The target is a GST C-terminal domain-containing protein from Alphaproteobacteria, and the sequence used here may be just one domain of it. Its site spans several helices and their neighboring loops, with aromatic and aliphatic patches interspersed with charged side chains.

Target sequence: MIFIISGSRAISEWIEETTATSRLLAGSSMHRAEIRRLLDWFEDKFYYEVGLPLLHERVIKRFESGADASSEIIRTALSNAQVHLEYLNWLADQNNWLVGTQLSLADFSAAAHISIMDYFGDIQWDKYPAAASWYMKIKSRPCFRALLSDQLMGVTPSSHYAELDF

The starting binder is a 66-residue, three-helix minibinder: GKTRKEILDEIYDAMVDEAHDQLVARLSKYRPLTDEDKEYLRKALEFFPFPSEKAQIDAIAEADAQ

Predicted structure:
């Protein structure tokens, strides 16, 4: 399995050092610490347990020895995803956004990671109503909609991937 | 000076370039990769490991414009 070291910490640290005035990484030190905790959660734990296995099996593996995707590896990644989606649903149910009442980088990072699963149609959204409502709010933002307008050749997105309501 | 978005885009592009080089090097062990394969792999990286960084940068730019 390919492990690609993400540079997300470098970006978030640079932003924090130069963007004391950014609304997306603002508030008390405790508030900013929680934003950074969720950034790390999705970039490390979610990515390793869910995103990377799915990427490898469904996209990268075809460029290796022609092997078909392993249903066992995918099933394990999707089982891990249930725990993450339950957590996301709980966070979204507590407040307007994942970290309190203000939109932050944590919302965009988590939504981007979740969008990968949504691309493949892997999320049963009716099981996660608070997360679904939260995700629809992020999808409606111009900056995020542009992310959803593209697709990989040969891998058709789910019907609701780019839709603003579902 | 460069804008905040320009600096962040440069950092993002450098990260994607490095990951792409690593991925191409690893996969070339299995079979030769065409230029089309390499382009596809670059796009796949922008979909899978790096959409979080892209979303954050674009959100910051949107917030700055308000």
């Amino acid at each position: 399995m390919i492990f690609i070291i993400s540079g997300s910490r470098a970006i978030s640290e640079w932003i924090e050092e130069t963007t004391a005035t950014s609304r997306l990484l603002a508030g008390s030190s405790m508030h900013r610490a929680e934003i950074r905790r969720l950034l790390d959660w999705f970039e490390d734990k979610f990515y390793y347990e869910v995103g990377l296995p799915l990427l490898h099996e469904r996209v990268i593996k075809r460029f290796e020895s022609g092997a078909d995707a392993s249903s066992e590896i995918i099933r394990t990644a999707l089982s891990n995803a249930q725990v993450h989606l339950e957590y996301l649903n709980w966070l979204a149910d507590q407040n307007n956004w994942l970290v309190g009442t203000q939109l932050s980088l944590a919302d965009f990072s988590a939504a981007a990671h979740i969008s990968i699963m949504d691309y493949f149609g892997d999320i049963q959204w009716d099981k996660y109503p608070a997360a679904a409502s939260w995700y629809m709010k992020i999808k409606s933002r111009p900056c995020f909609r542009a992310l959803l307008s593209d697709q990989l050749m040969g891998v058709t997105p789910s019907s609701h991937y780019a839709e603003l309501d579902f | 000076g460069k804008t905040r978005k320009e600096i962040l885009d440069e950092i993002y592009d450098a990260m994607v370039d490095e990951a792409h080089d690593q991925l191409v090097a690893r996969l070339s062990k299995y079979r030769p990769l065409t230029d089309e394969d390499k382009e596809y792999l670059r796009k796949a990286l922008e979909f899978f490991p790096f959409p979080s960084e892209k979303a954050q940068i674009d959100a910051i730019a949107e917030a700055d414009a308000q």

The structures and binding effects described here are all model predictions, and experiments might show something different.

Binder helix 1 runs from target W14 and I11 toward target I60 and E64. Helix 2 lies across target F63 and the loop from D150 to M153, while helix 3 covers target L105, F108, S109 and the region around C143. Each design makes one substitution in the incumbent, the best binder so far.

The first design makes F47M in helix 2, where the phenylalanine rests against target Y119, D150, Q151 and L152. Swap in methionine and the predicted result is a stronger binder. M47 keeps the same partners, while binder K43 gains a hydrogen bond to the backbone of target Q151 and binder F48 reaches target Y119. A flexible side chain may let this region settle more closely than a rigid ring does. F47M is carried forward in the incumbent.

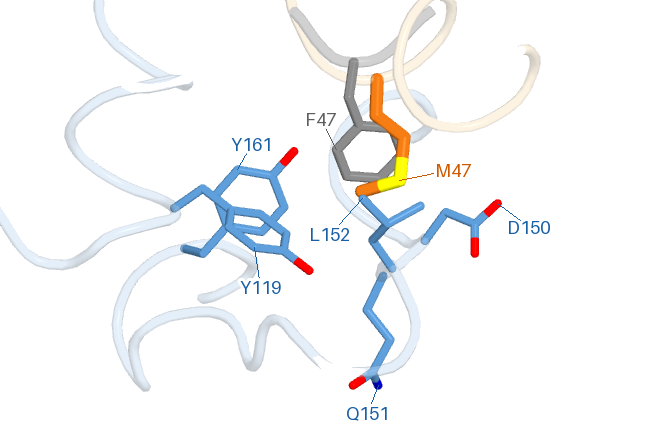
F47M beside target Y119, D150, Q151 and L152, with the old side chain gray, the new one orange and target residues blue. Dashes in these pictures mark polar contacts in a single prediction; the text follows the consensus of the predictions, so the two can differ.

In helix 1, L8F replaces a leucine that leans on target W14. Introduce it and what you get is a decline in computed binding. The ring retains W14 and adds target T18 and T19, but binder R4 loses W14 and binder E53 loses its hydrogen bond to the backbone of target G7. The added bulk probably displaces its neighbors.

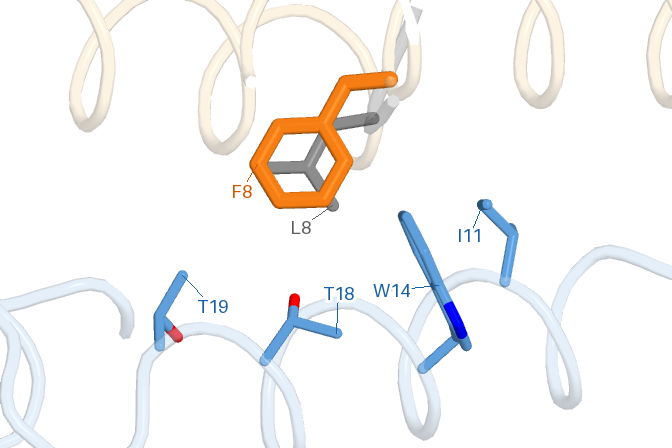
L8F with target W14, T18 and T19.

Y40H changes a helix 2 tyrosine that contacts target R62, F63, L152 and M153 and hydrogen-bonds to the M153 backbone. The modelled outcome is a large loss of binding. Histidine still touches F63 and M153, but gives up R62, L152 and the hydrogen bond. Its smaller ring seems unable to span this patch.

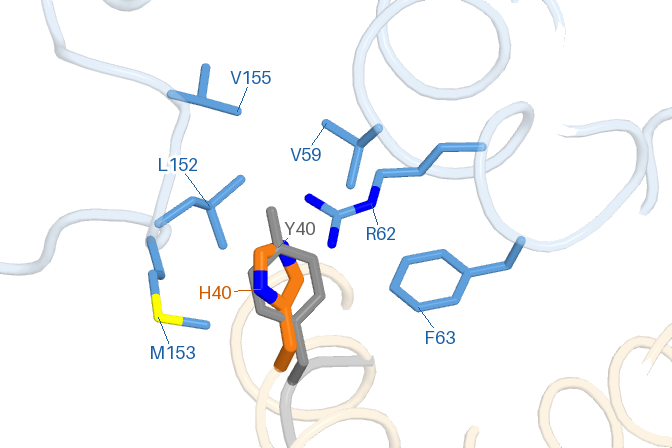
Y40H among target R62, F63, L152 and M153.

A59I enlarges a helix 3 alanine that sits against target F108. The substitution is predicted to be strongly unfavorable for binding. Isoleucine adds target L24 and C143, while contacts shift elsewhere, including the loss of binder F48 against target F120. A branched side chain may prop the helix away from a surface where a methyl group fits comfortably.

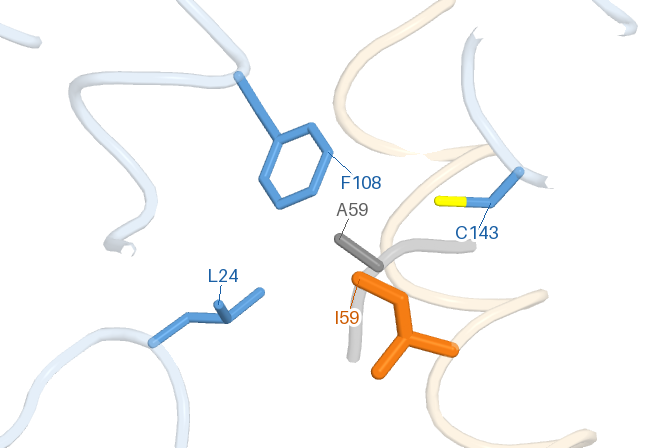
A59I facing target L24, F108 and C143.

Next door, D58H replaces an aspartate that touches target C143. Grafting it onto the incumbent loosens the predicted grip on the target. Histidine keeps that contact, hydrogen-bonds to the C143 backbone and reaches target L147. These gains do not explain the decline.

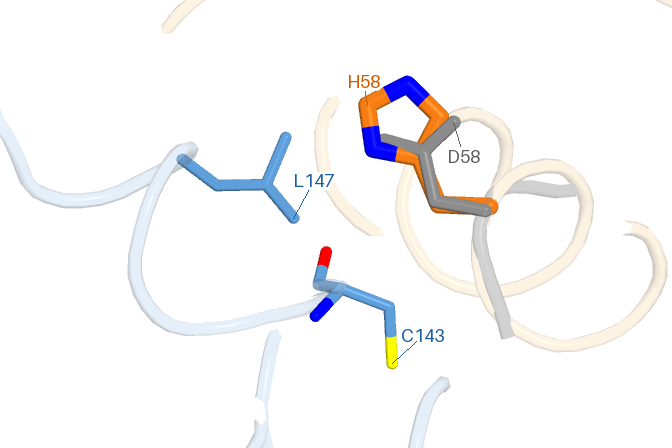
D58H beside target C143 and L147.

Y40F removes only the hydroxyl from the binder tyrosine that lies across target R62, F63, L152 and M153. Swap it in and the binder ends up weaker in the model. Phenylalanine contacts target V59, F63 and L152, but R62 and M153 are lost, along with the backbone hydrogen bond. This suggests that the hydroxyl helps anchor the ring to the target loop.

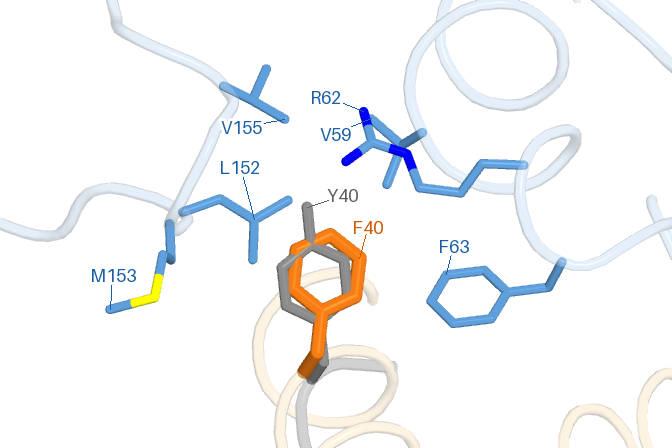
Y40F with target V59, R62, F63, L152 and M153.

Y40R puts a long, charged side chain in place of the same tyrosine, with its ring on target F63 and its hydrogen bond to target M153. Introduce arginine and predicted binding declines. None of the tyrosine's packing survives, and the new positive charge lies near target R62. Lost packing and charge repulsion probably both contribute.

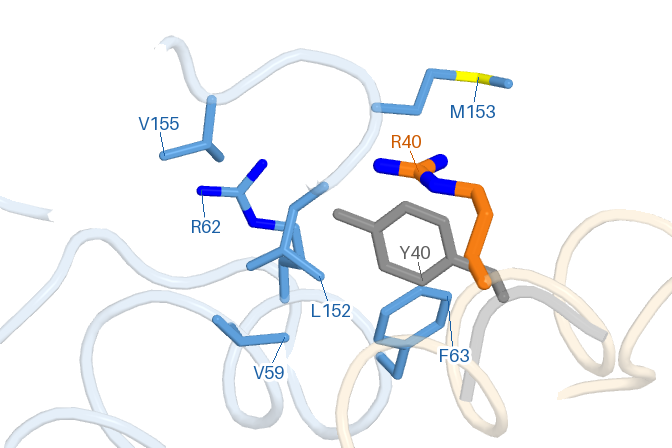
Y40R near target R62, F63, L152 and M153.

Toward the end of helix 3, I60Y replaces an isoleucine nestled against target I15 and L105. The outcome is a loss of computed binding. Tyrosine keeps both and adds target L24, but binder Q66 loses its hydrogen bond to target R23, and binder F48 leaves target F120. Accommodating the ring may disturb how the helix sits.

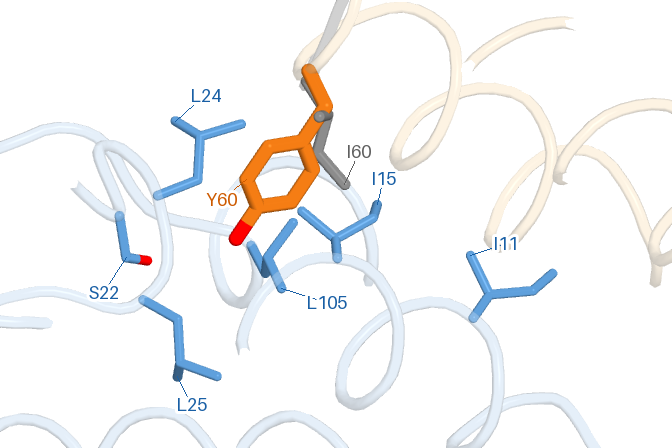
I60Y among target I15, L24 and L105.

Q66M changes the binder's C-terminal glutamine, which hydrogen-bonds to target R23. The model finds it unfavorable for binding. Methionine only grazes the arginine and has no side-chain oxygen to accept a hydrogen bond, so the likely cost is a polar interaction surrendered for very little packing.

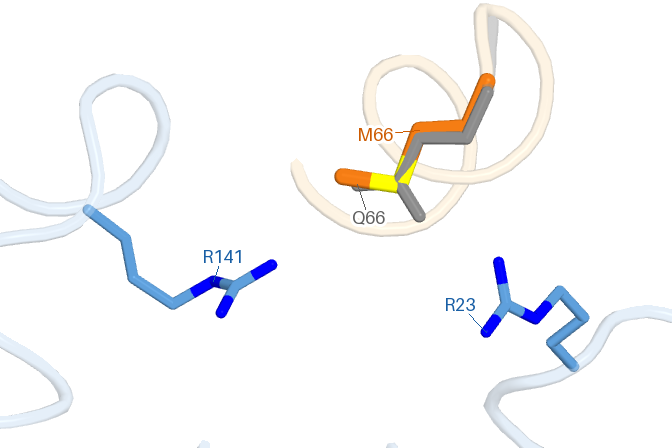
Q66M with target R23 and R141.

In the loop after helix 1, R31Q replaces an arginine in marginal contact with target R62 and F63. Grafted onto the incumbent, it loosens the modelled grip. Glutamine makes a hydrogen bond to the F63 backbone, but farther away binder R4 loses target W14 and binder E53 loses its bond to target G7. The binder may shift as a whole, though the local contacts offer no clear explanation.

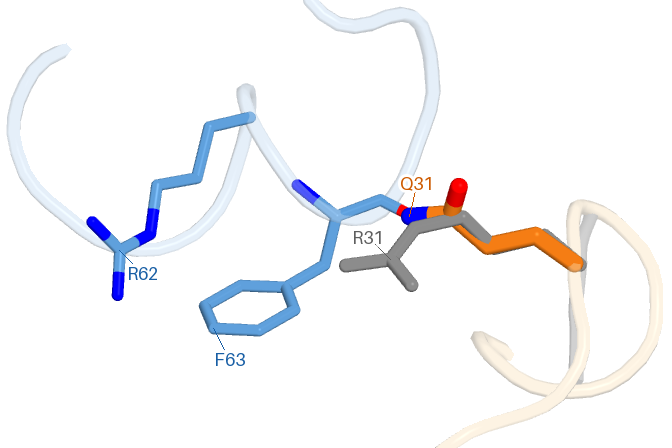
R31Q beside target R62 and F63.

Y40S keeps a hydroxyl at binder position 40 but removes the ring that meets target R62, F63, L152 and M153. Swap in serine and the binder is expected to be weaker. Serine merely brushes F63 and L152, the bond to the M153 backbone disappears, and binder A44 also loses L152. A hydroxyl apparently needs the reach of the tyrosine ring to be useful here.

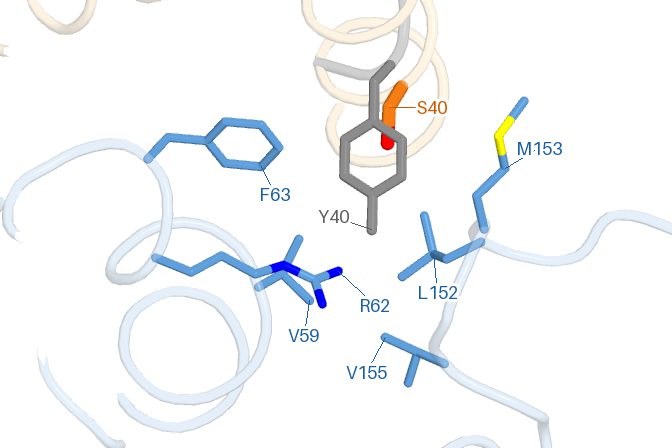
Y40S with target R62, F63, L152 and M153.

L33E places a charge in the loop between helices 1 and 2, at a leucine that only skims target F63. Introduce it and what you get is a steep decline in predicted binding. The binder can no longer be placed reliably on the target, so there are no new contacts to interpret. One possibility is that the leucine supports the binder's own fold, where a carboxylate would be costly to bury.

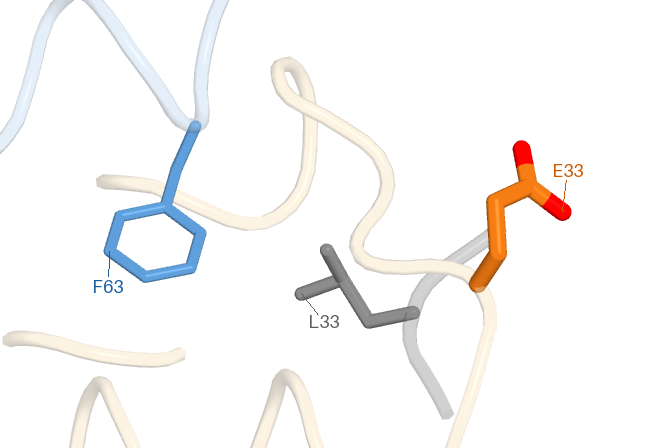
L33E and target F63.

Q56N shortens a helix 3 glutamine that hydrogen-bonds to target S8 and lies against target L105. The computed outcome is a loss of binding. Asparagine keeps L105 but lacks the bond to S8. The amide chemistry is the same, so being one methylene shorter probably leaves it out of range.

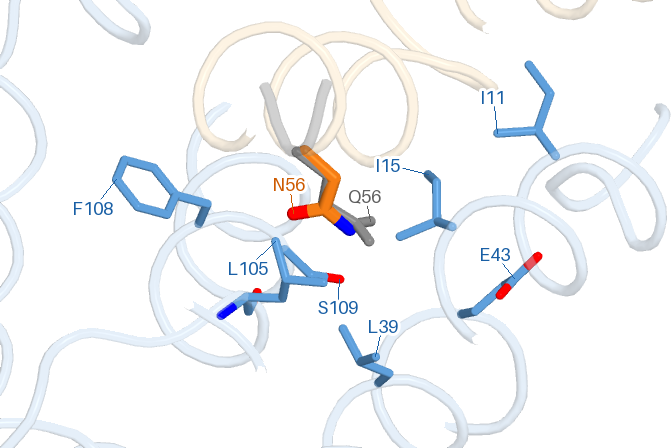
Q56N near target L105, F108 and S109.

In helix 2, L45W replaces a leucine in contact with target I4. The substitution is unfavorable for predicted binding. Tryptophan meets target L55 instead, exchanging one hydrophobic partner for another. The indole may be too large to occupy the leucine's place.

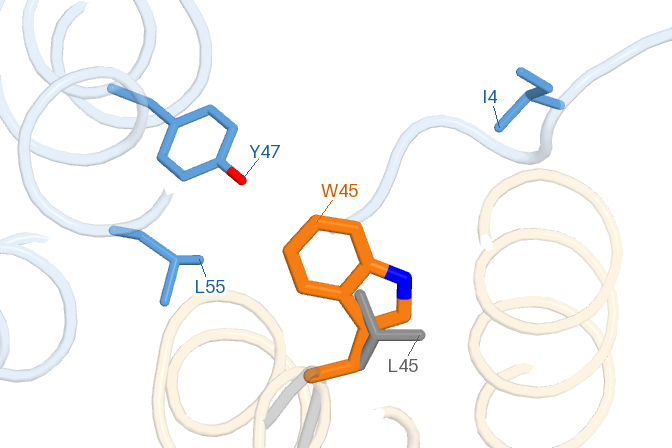
L45W with target I4, Y47 and L55.

A55I enlarges a helix 3 alanine that faces target F144. Grafting it onto the incumbent leaves the modelled grip about the same. Isoleucine adds target F108, C143 and L147, while binder K54 loses L147 and binder K43 loses its packing against target D150. There seems to be room for the larger group, with gains and losses roughly cancelling. The incumbent keeps its alanine.

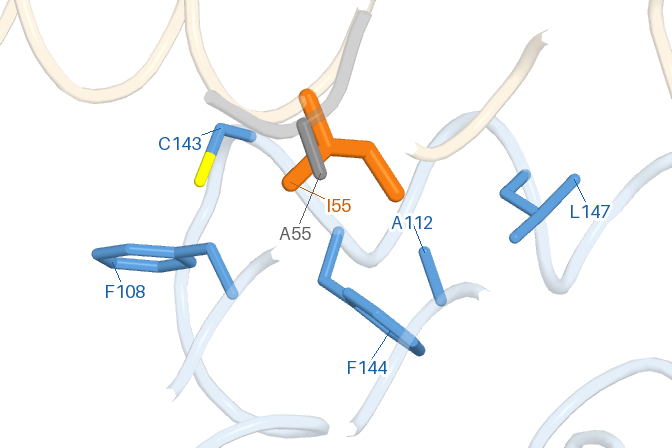
A55I among target F108, C143, F144 and L147.

At the start of helix 3, P51R replaces a proline that makes only glancing contact with target A112 and L147. Swap in arginine and the design ends up a stronger predicted binder. R51 packs against both, hydrogen-bonds to the L147 backbone and to target Y161, and forms a salt bridge with target D150, which binder K43 relinquishes. Its aliphatic stem and charged tip seem well matched to a hydrophobic patch bordered by an acid and hydrogen-bond acceptors. P51R joins F47M in the incumbent.

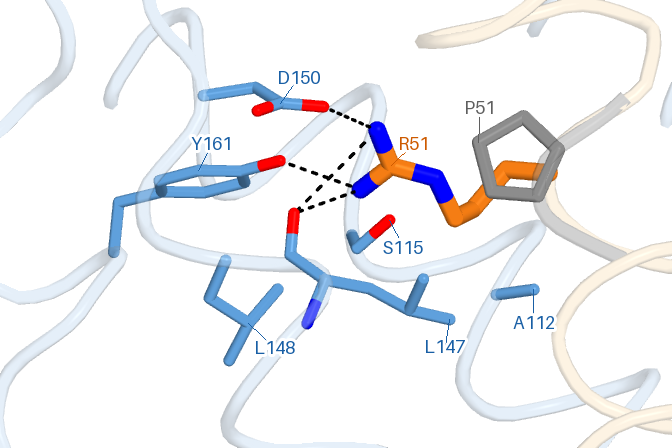
P51R with target A112, L147, D150 and Y161.

I60L moves the branch point of the helix 3 side chain that touches target I15 and L105. Introduce it and there is no real shift in computed binding. Leucine keeps I15 and loses L105, while binder F50 picks up target S6. A similarly sized aliphatic group appears to be tolerated, and the incumbent retains isoleucine.

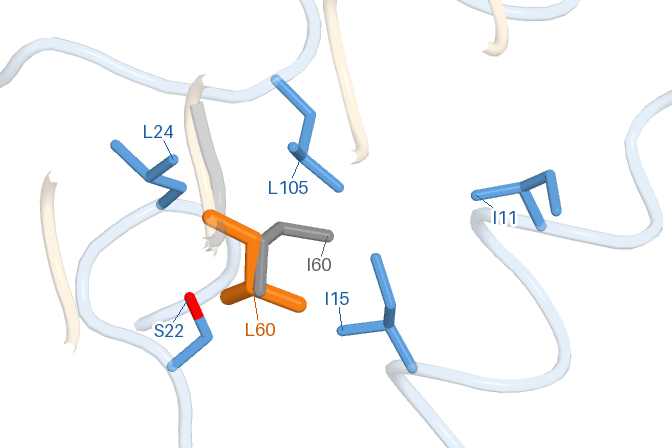
I60L beside target I15 and L105.

The best design overall is F47M+P51R, which is predicted to bind better than the starting binder and has a confidently modelled interface.

Its sequence: GKTRKEILDEIYDAMVDEAHDQLVARLSKYRPLTDEDKEYLRKALEMFPFRSEKAQIDAIAEADAQ

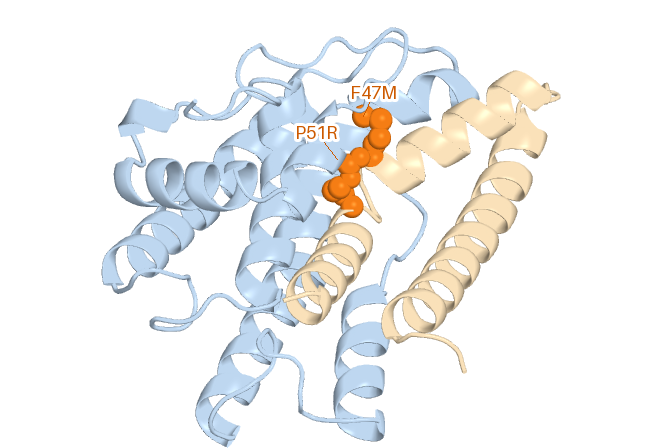
The whole final complex, with the target pale blue, the binder pale orange and the side chains from F47M+P51R as orange spheres.

The predictions favor a binder that closely engages the target stretch from L147 to M153. At binder position 51 they favor arginine, which can lie along target L147 and reach target D150 and Y161. At position 47, flexible methionine is preferred to phenylalanine against target Y119 and L152. Position 40 is best served by tyrosine, which combines packing on target F63 and L152 with a hydrogen bond to the target M153 backbone; histidine, phenylalanine, arginine and serine all fall short.

Along helix 3, the modelled preference is for alanine at 59 against target F108, either alanine or isoleucine at 55 against target F144, and isoleucine or leucine at 60 against target I15. Glutamine is favored over asparagine at 56 and over methionine at 66, although the hydrogen bonds that might explain this are not seen in the final complex. Helix 1 supports the interface by covering target W14 with binder R4, I7, L8 and I11.

The predictions argue against the bulky aromatics tried at binder positions 8, 45 and 60, and for keeping binder R31 and especially L33, even though both scarcely meet the target. Extra contacts alone are a poor guide: the substitutions that improve predicted binding keep their position's existing partners and come with new polar interactions around the target's D150 loop.